A tryptophan, the only one in its chain, sat on a strand of the target, the small subunit of bacterial 3-isopropylmalate dehydratase. With the loops around it, it formed the site for a nanobody of 113 residues. All structures and outcomes here came from a prediction model, and real binding may differ.

Target sequence: MSAEKEPIEGRAWVFGDNIDTDQLAPVPSYMNKEPEEGCKMCLQAVDPDFAASVGKGDVFVAGNNLGIGSSREQAPQYLKMLGIRAVLAKSFARIFYRNTLNYGLPALVCAEAGRINPGDEVRVDPLAGTVENLTTGETLEAEPLPEHLLTMIADGGLLAHLEKKLTPGK

Starting nanobody, the first baseline: QVQLQESGGGLVQAGGSLRLSCAASGNVTVSGTTGWYRQAPGKEREFVAAIQGGGYTKYADSVKGRFTISRDNAKNTVYLQMNSLKPEDTAVYYCASNARRYWGQGTQVTVSS

Backbone model:
């Protein structure tokens, strides 16, 4: 599989305000479990269909304060493992925002995220800061990500990016 | 085999009310994301309302304040209470579960002026 950027286009999974790290990564999901098993519990208390039904390339959409609570690295890890390719929210908890980007998952502040409805098909351009709603025909603005972060994301996140820089001729 | 079944549609005068029901059966539940969509003749199917497992609700702007979505997990049923109905609400109303993976057959709502 090429490490080059794929188009970010998929079905929107829409949630409300204050989605927290206990909901994203419940304690049982990472206690004596590998992430491959634990990710199946992602958001189970909020939408029990999510982890089993989310498709590769789908887009996560939330309201204000996405990722509040503990600085639980499993929260963005699970979203990426389940196939989410971009995260949109009206606002993010600071540590969750940073962790999401570091895991190689674009996270964009989108003040108008509430206009996206469950199941809408959306196309996200993190460089341009645009969200095209292919279902409604609307285009929404999001805060674009700077090019250096997009390079890190394309490499697969912070660790993969650093490994690439430290491996001569690769 | 029917896994989502809508009921409660009918003919009503403008200003009236209807309550739609969406009953799930088999391996389909309404405990996750379940929603209502509608399609008027000659138009695209549009979002009306949704309820998630944690109780978060979302409404289309055109129905906010008039429609209320609710859920009864014991009956595996989601409801749409439609008040202050307008002729523009005339459509076939569909229930959808699992982020639109499962759809019912629809129930006709007709609002006369």

Residues are numbered sequentially along each chain, without an antibody numbering scheme.

## Variant 1: G53S and A99L

Pairing G53S in CDR2 with A99L in CDR3 was predicted to impair binding. The nanobody's G53 had shared a backbone hydrogen bond with target V46, while A99 bonded through its backbone to target R11 and rested on W13. The variant found no reliable placement, so neither edit could be singled out, and both were dropped.

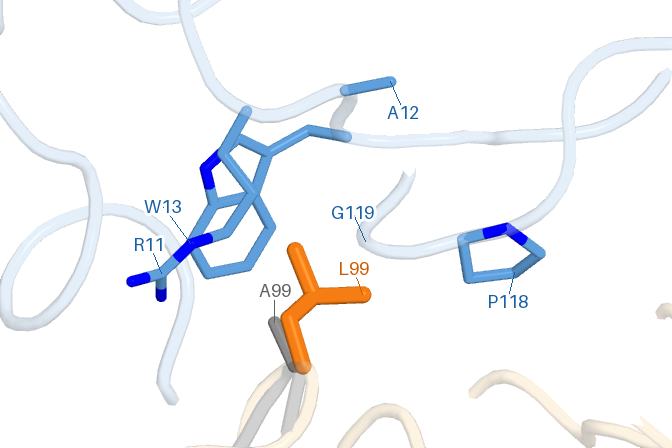
A99L beside target R11, W13, P118 and G119, with the old side chain gray, the new one orange and the target's residues blue. The close-ups each come from a single predicted structure, whose polar contacts are dashed; the text goes by what most predictions agree on, which may be fewer bonds.

## Variant 2: G32K

With G32K in CDR1, predicted binding was weaker. The glycine had only grazed target D47, P48 and D49. Two aspartates might seem to invite a lysine, but the model could not dock this variant with confidence, perhaps because the loop needed glycine's small size or flexibility.

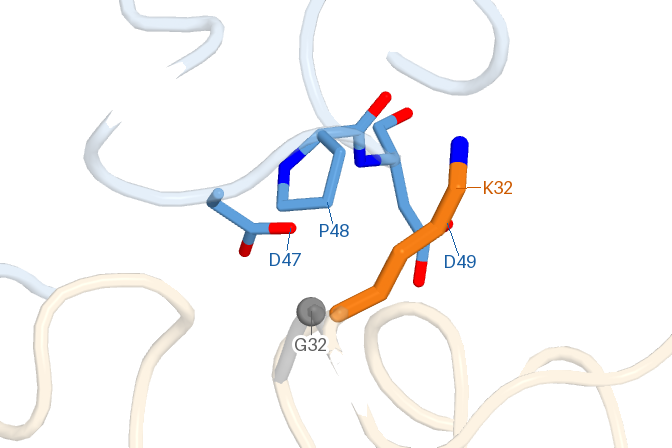
G32K near target D47, P48 and D49, with the variant laid onto the baseline's pose.

## Variant 3: G55S and A99L

The modelled interface improved when G55S in CDR2 accompanied A99L. Leucine spread across target R11, W13, P118 and G119, a plausible fit for a branched hydrocarbon between the tryptophan and proline rings. Nanobody T33 also reached P118, although G54 lost its backbone bond to target V46. Position 55 made no lasting contact before or after, but the two edits were not separated, so the credit was shared. This became the baseline.

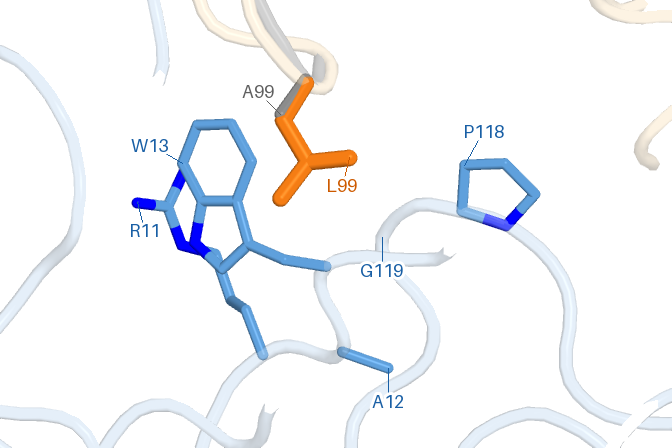
A99L among target R11, W13, P118 and G119.

## Variant 4: Q52I and K58T

Two CDR2 edits, Q52I and K58T, made the nanobody far less likely to bind, by the model. Q52 had hydrogen-bonded to the backbone of target V14 and lain against F15. K58 had bonded to the target's G114 backbone and to N117, while leaning on N117 and P118. Isoleucine has no side-chain donor and threonine lacks lysine's reach, so either could have explained why no dependable complex emerged.

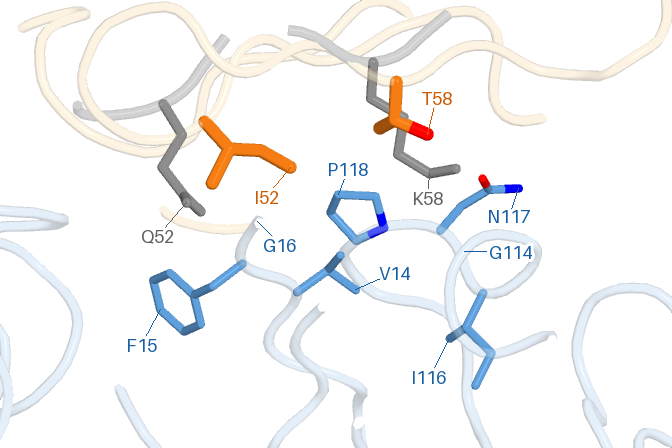
Q52I and K58T with target V14, F15, G114, N117 and P118.

## Variant 5: K58S

On its own, K58S was predicted to bind far worse, and the model lost track of the pose. Serine was presumably too short to carry a donor to target G114 and N117, and it had no hydrocarbon stem to lay along P118.

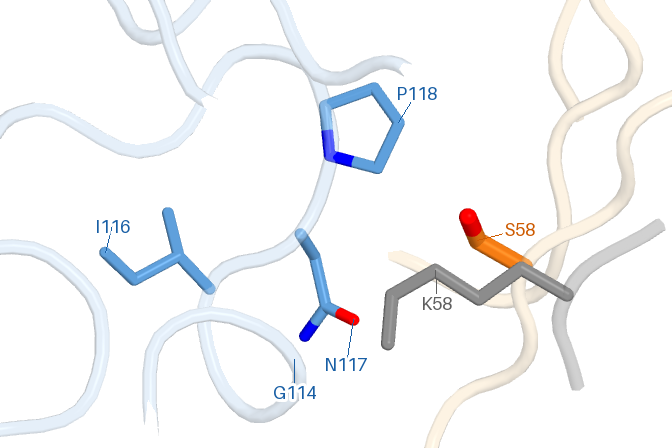
K58S facing target G114, N117 and P118.

## Variant 6: T33L and R100S

Predicted binding was much weaker with T33L in CDR1 and R100S in CDR3. T33 had hydrogen-bonded to target D47 and touched P118, and R100 had lain over target G119, bonding to its backbone. The edits removed a hydroxyl on one side and a long donor on the other. With the variant's position uncertain, their shares of the damage stayed unknown.

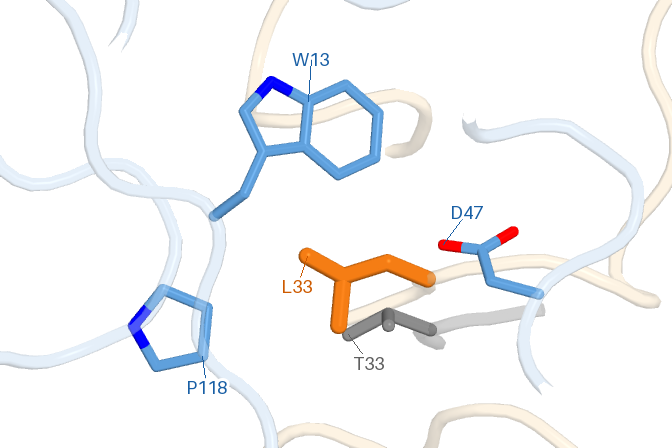
T33L near target W13, D47 and P118.

## Variant 7: G32W and Y56F

The combination of G32W and Y56F was predicted to impair binding severely. In CDR2, Y56 had covered target F15 and G16, and phenylalanine kept that ring, losing only the hydroxyl. Tryptophan was the more drastic change, adding bulk beside the target's D47 to D49 loop. That made it the likelier suspect, though no credible pose was available to check this.

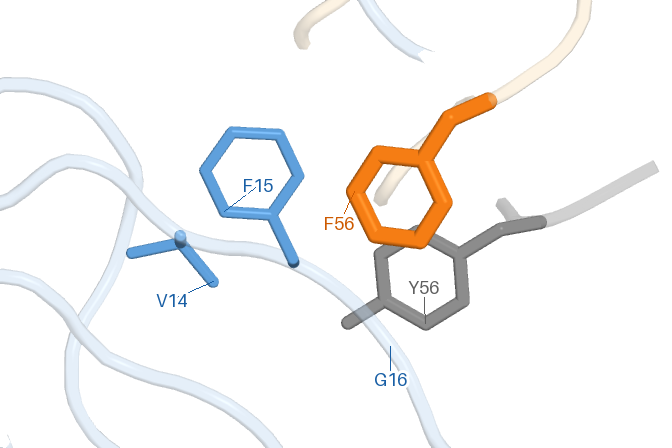
Y56F next to target V14, F15 and G16.

## Variant 8: K58Q

K58Q left the nanobody much less likely to bind, by the model, with no settled binding mode. Glutamine can donate hydrogen bonds, but it is shorter than lysine and neutral. Taken with serine, it suggested that the contacts with target G114 and N117 needed lysine's length, its charge or both.

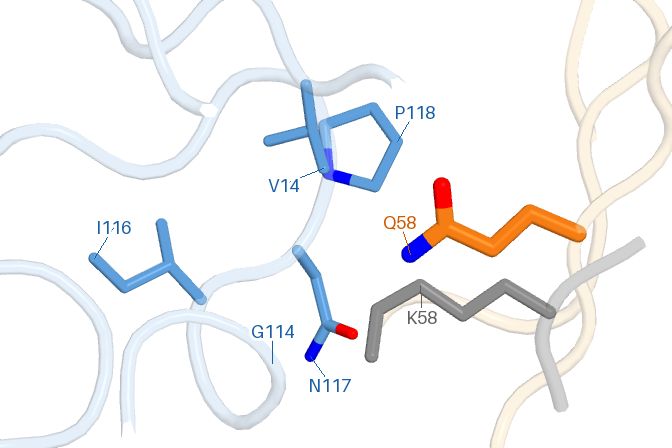
K58Q by target V14, G114, N117 and P118.

## Variant 9: Y56L

The modelled interface deteriorated sharply with Y56L. Leucine kept a hydrophobic side chain at the position facing target F15 and G16, yet the nanobody no longer docked convincingly. A flat ring probably suited this patch better, since glycine leaves its backbone open to close approach.

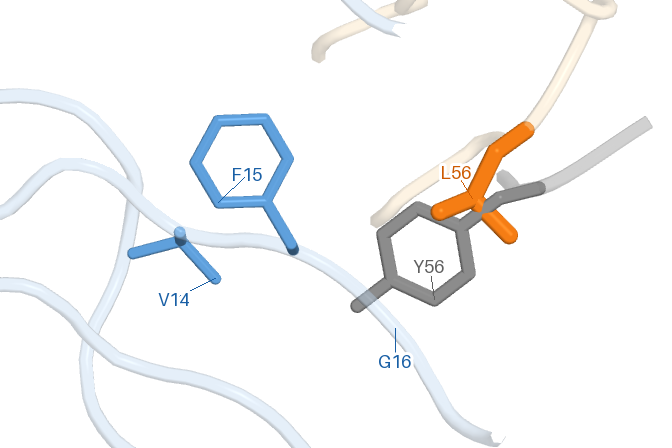
Y56L opposite target V14, F15 and G16.

## Variant 10: Q52F

Next came Q52F, which was predicted to bind worse. An aromatic partner for target F15 looked reasonable, but it removed the amide that had bonded to the V14 backbone, and the placement became unreliable. The ring may have been too large or too nonpolar for this spot.

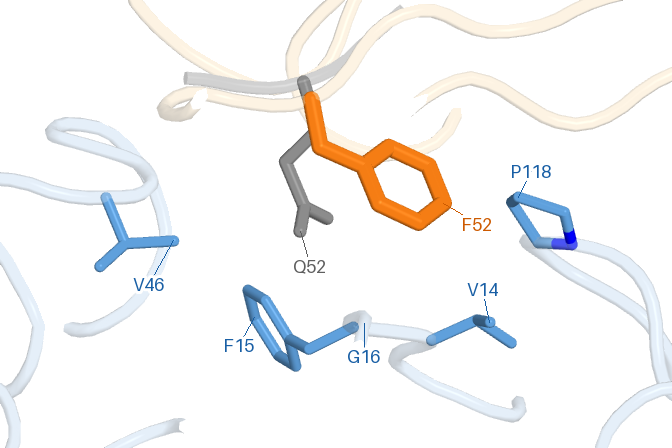
Q52F amid target V14, F15, V46 and P118.

## Variant 11: N98G and L99F

In CDR3, N98G with L99F weakened predicted binding. N98 had rested on target D49 and hydrogen-bonded to target S53, both of which glycine scarcely reached. Phenylalanine kept W13 and P118 but gave up leucine's contacts with R11 and G119. Nanobody T33 also left P118, and G53 lost its bond to V46. Contacts thinned at both edited positions, so neither could be blamed alone.

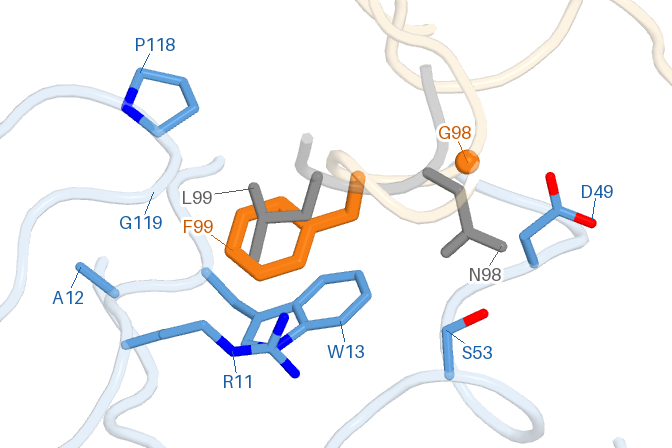
N98G and L99F with target R11, W13, D49, S53, P118 and G119.

## Variant 12: R100Y

R100Y made binding less likely, by the model, and produced no trustworthy complex. A rigid ring probably could not reproduce the way the flexible arginine both covered target G119 and bonded to its backbone.

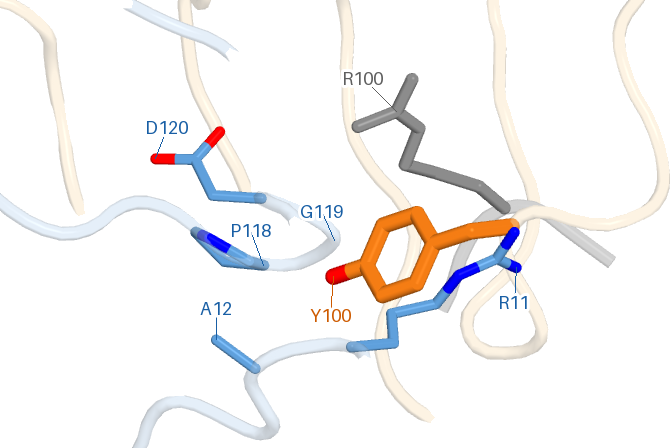
R100Y near target R11, P118, G119 and D120.

## Variant 13: G32V and T33Y

When CDR1 took both G32V and T33Y, the design was predicted to bind far worse. Both edits added bulk near the target's D47 loop, and tyrosine replaced the short side chain that had bonded to D47. Crowding was a reasonable guess, but the pose was too doubtful to confirm it.

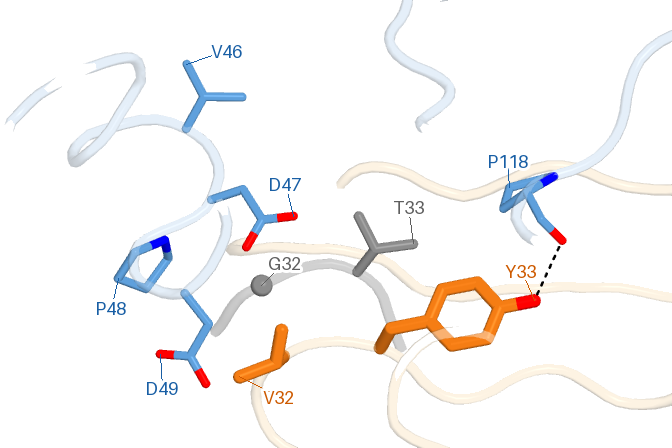
G32V and T33Y alongside target D47, P48, D49 and P118.

## Variant 14: Q52N

Shortening the amide with Q52N was predicted to improve binding. Asparagine gave up the bond to target V14 and only brushed F15 and V46, so its own contacts did not explain the gain. Nanobody G54, however, recovered its backbone bond to V46, suggesting that a smaller residue let CDR2 settle against the target. The variant became the baseline.

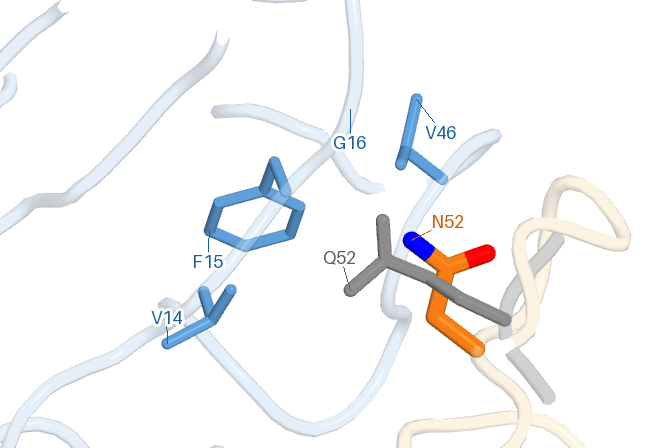
Q52N near target V14, F15 and V46.

## Variant 15: G53S

G53S returned, this time alone, and predicted binding was stronger. In place of glycine's backbone bond to target V46, serine hydrogen-bonded to D47 and the D49 backbone and sat against D49, a natural role for a small hydroxyl on an acidic loop.

The neighbours rearranged too. Nanobody N52 bonded to the V46 backbone and met D47, and N98 bonded through its backbone to target R11. Meanwhile T33 lost its bonds to D47, and G54 its bond to V46. Since variant 1 had also carried S53 and L99, the benefit apparently depended on N52, S55 or both. This design was carried forward as the baseline.

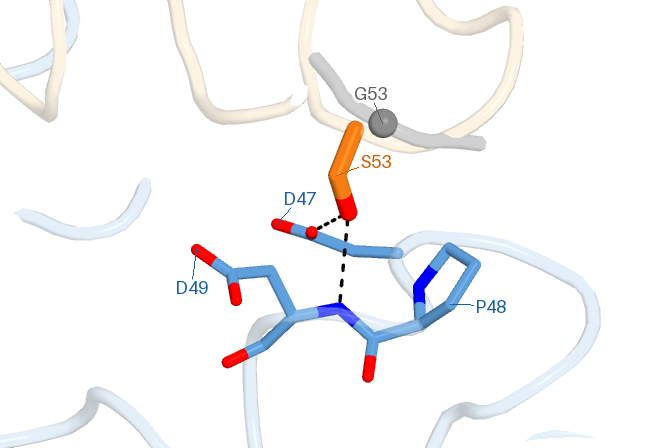
G53S at target D47, P48 and D49, with the previous binder laid onto the new pose.

## Variant 16: Y56N and L99A

With Y56N and L99A together, the modelled interface deteriorated badly and no clear pose remained. The edits took the ring off target F15 and G16 and removed most of the side chain covering R11, W13, P118 and G119. Either loss of surface could have been responsible.

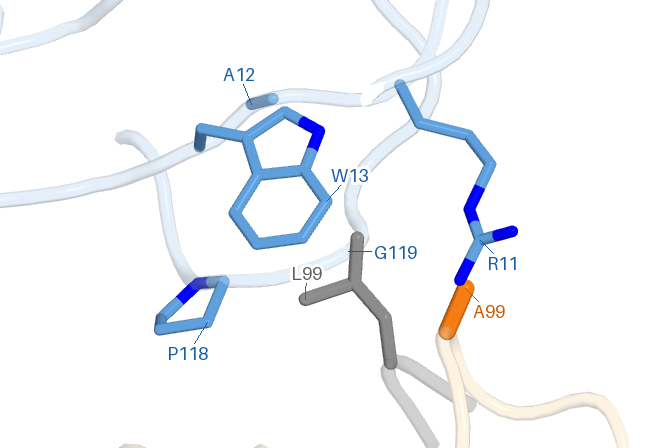
L99A over target R11, W13, P118 and G119, with the variant laid onto the baseline's pose.

## What the target wanted

The best design was variant 15, carrying Q52N, G53S, G55S and A99L. It was predicted to bind far better than the start, with moderate confidence in the interface.

Final nanobody: QVQLQESGGGLVQAGGSLRLSCAASGNVTVSGTTGWYRQAPGKEREFVAAINSGSYTKYADSVKGRFTISRDNAKNTVYLQMNSLKPEDTAVYYCASNLRRYWGQGTQVTVSS

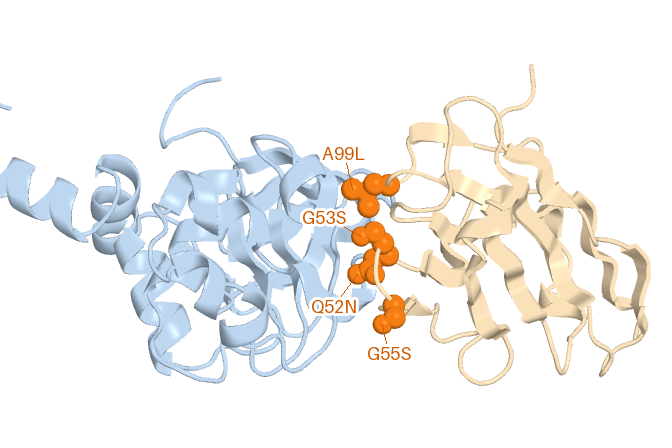
The whole final complex, target pale blue and nanobody pale orange, with the side chains that differ from the start as orange spheres.

The predictions favored hydrophobic cover for the target's W13 and P118, supplied by nanobody L99, with F47 and A50 also on the proline. They favored lysine at 58 for target G114 and N117, tyrosine at 56 over F15 and G16, and arginine at 100 against G119. Along the target's V46 to D49 loop they preferred small polar residues, N52 and S53, with the serine helping only in the later background.

They argued against shortening K58, removing the ring at 56, or placing aromatics at 52 or 100. Every variant that enlarged 32 or 33 also fared worse, although 33 was only edited in pairs. One possible repulsion remained untested, between nanobody R101 and the nearby target R11.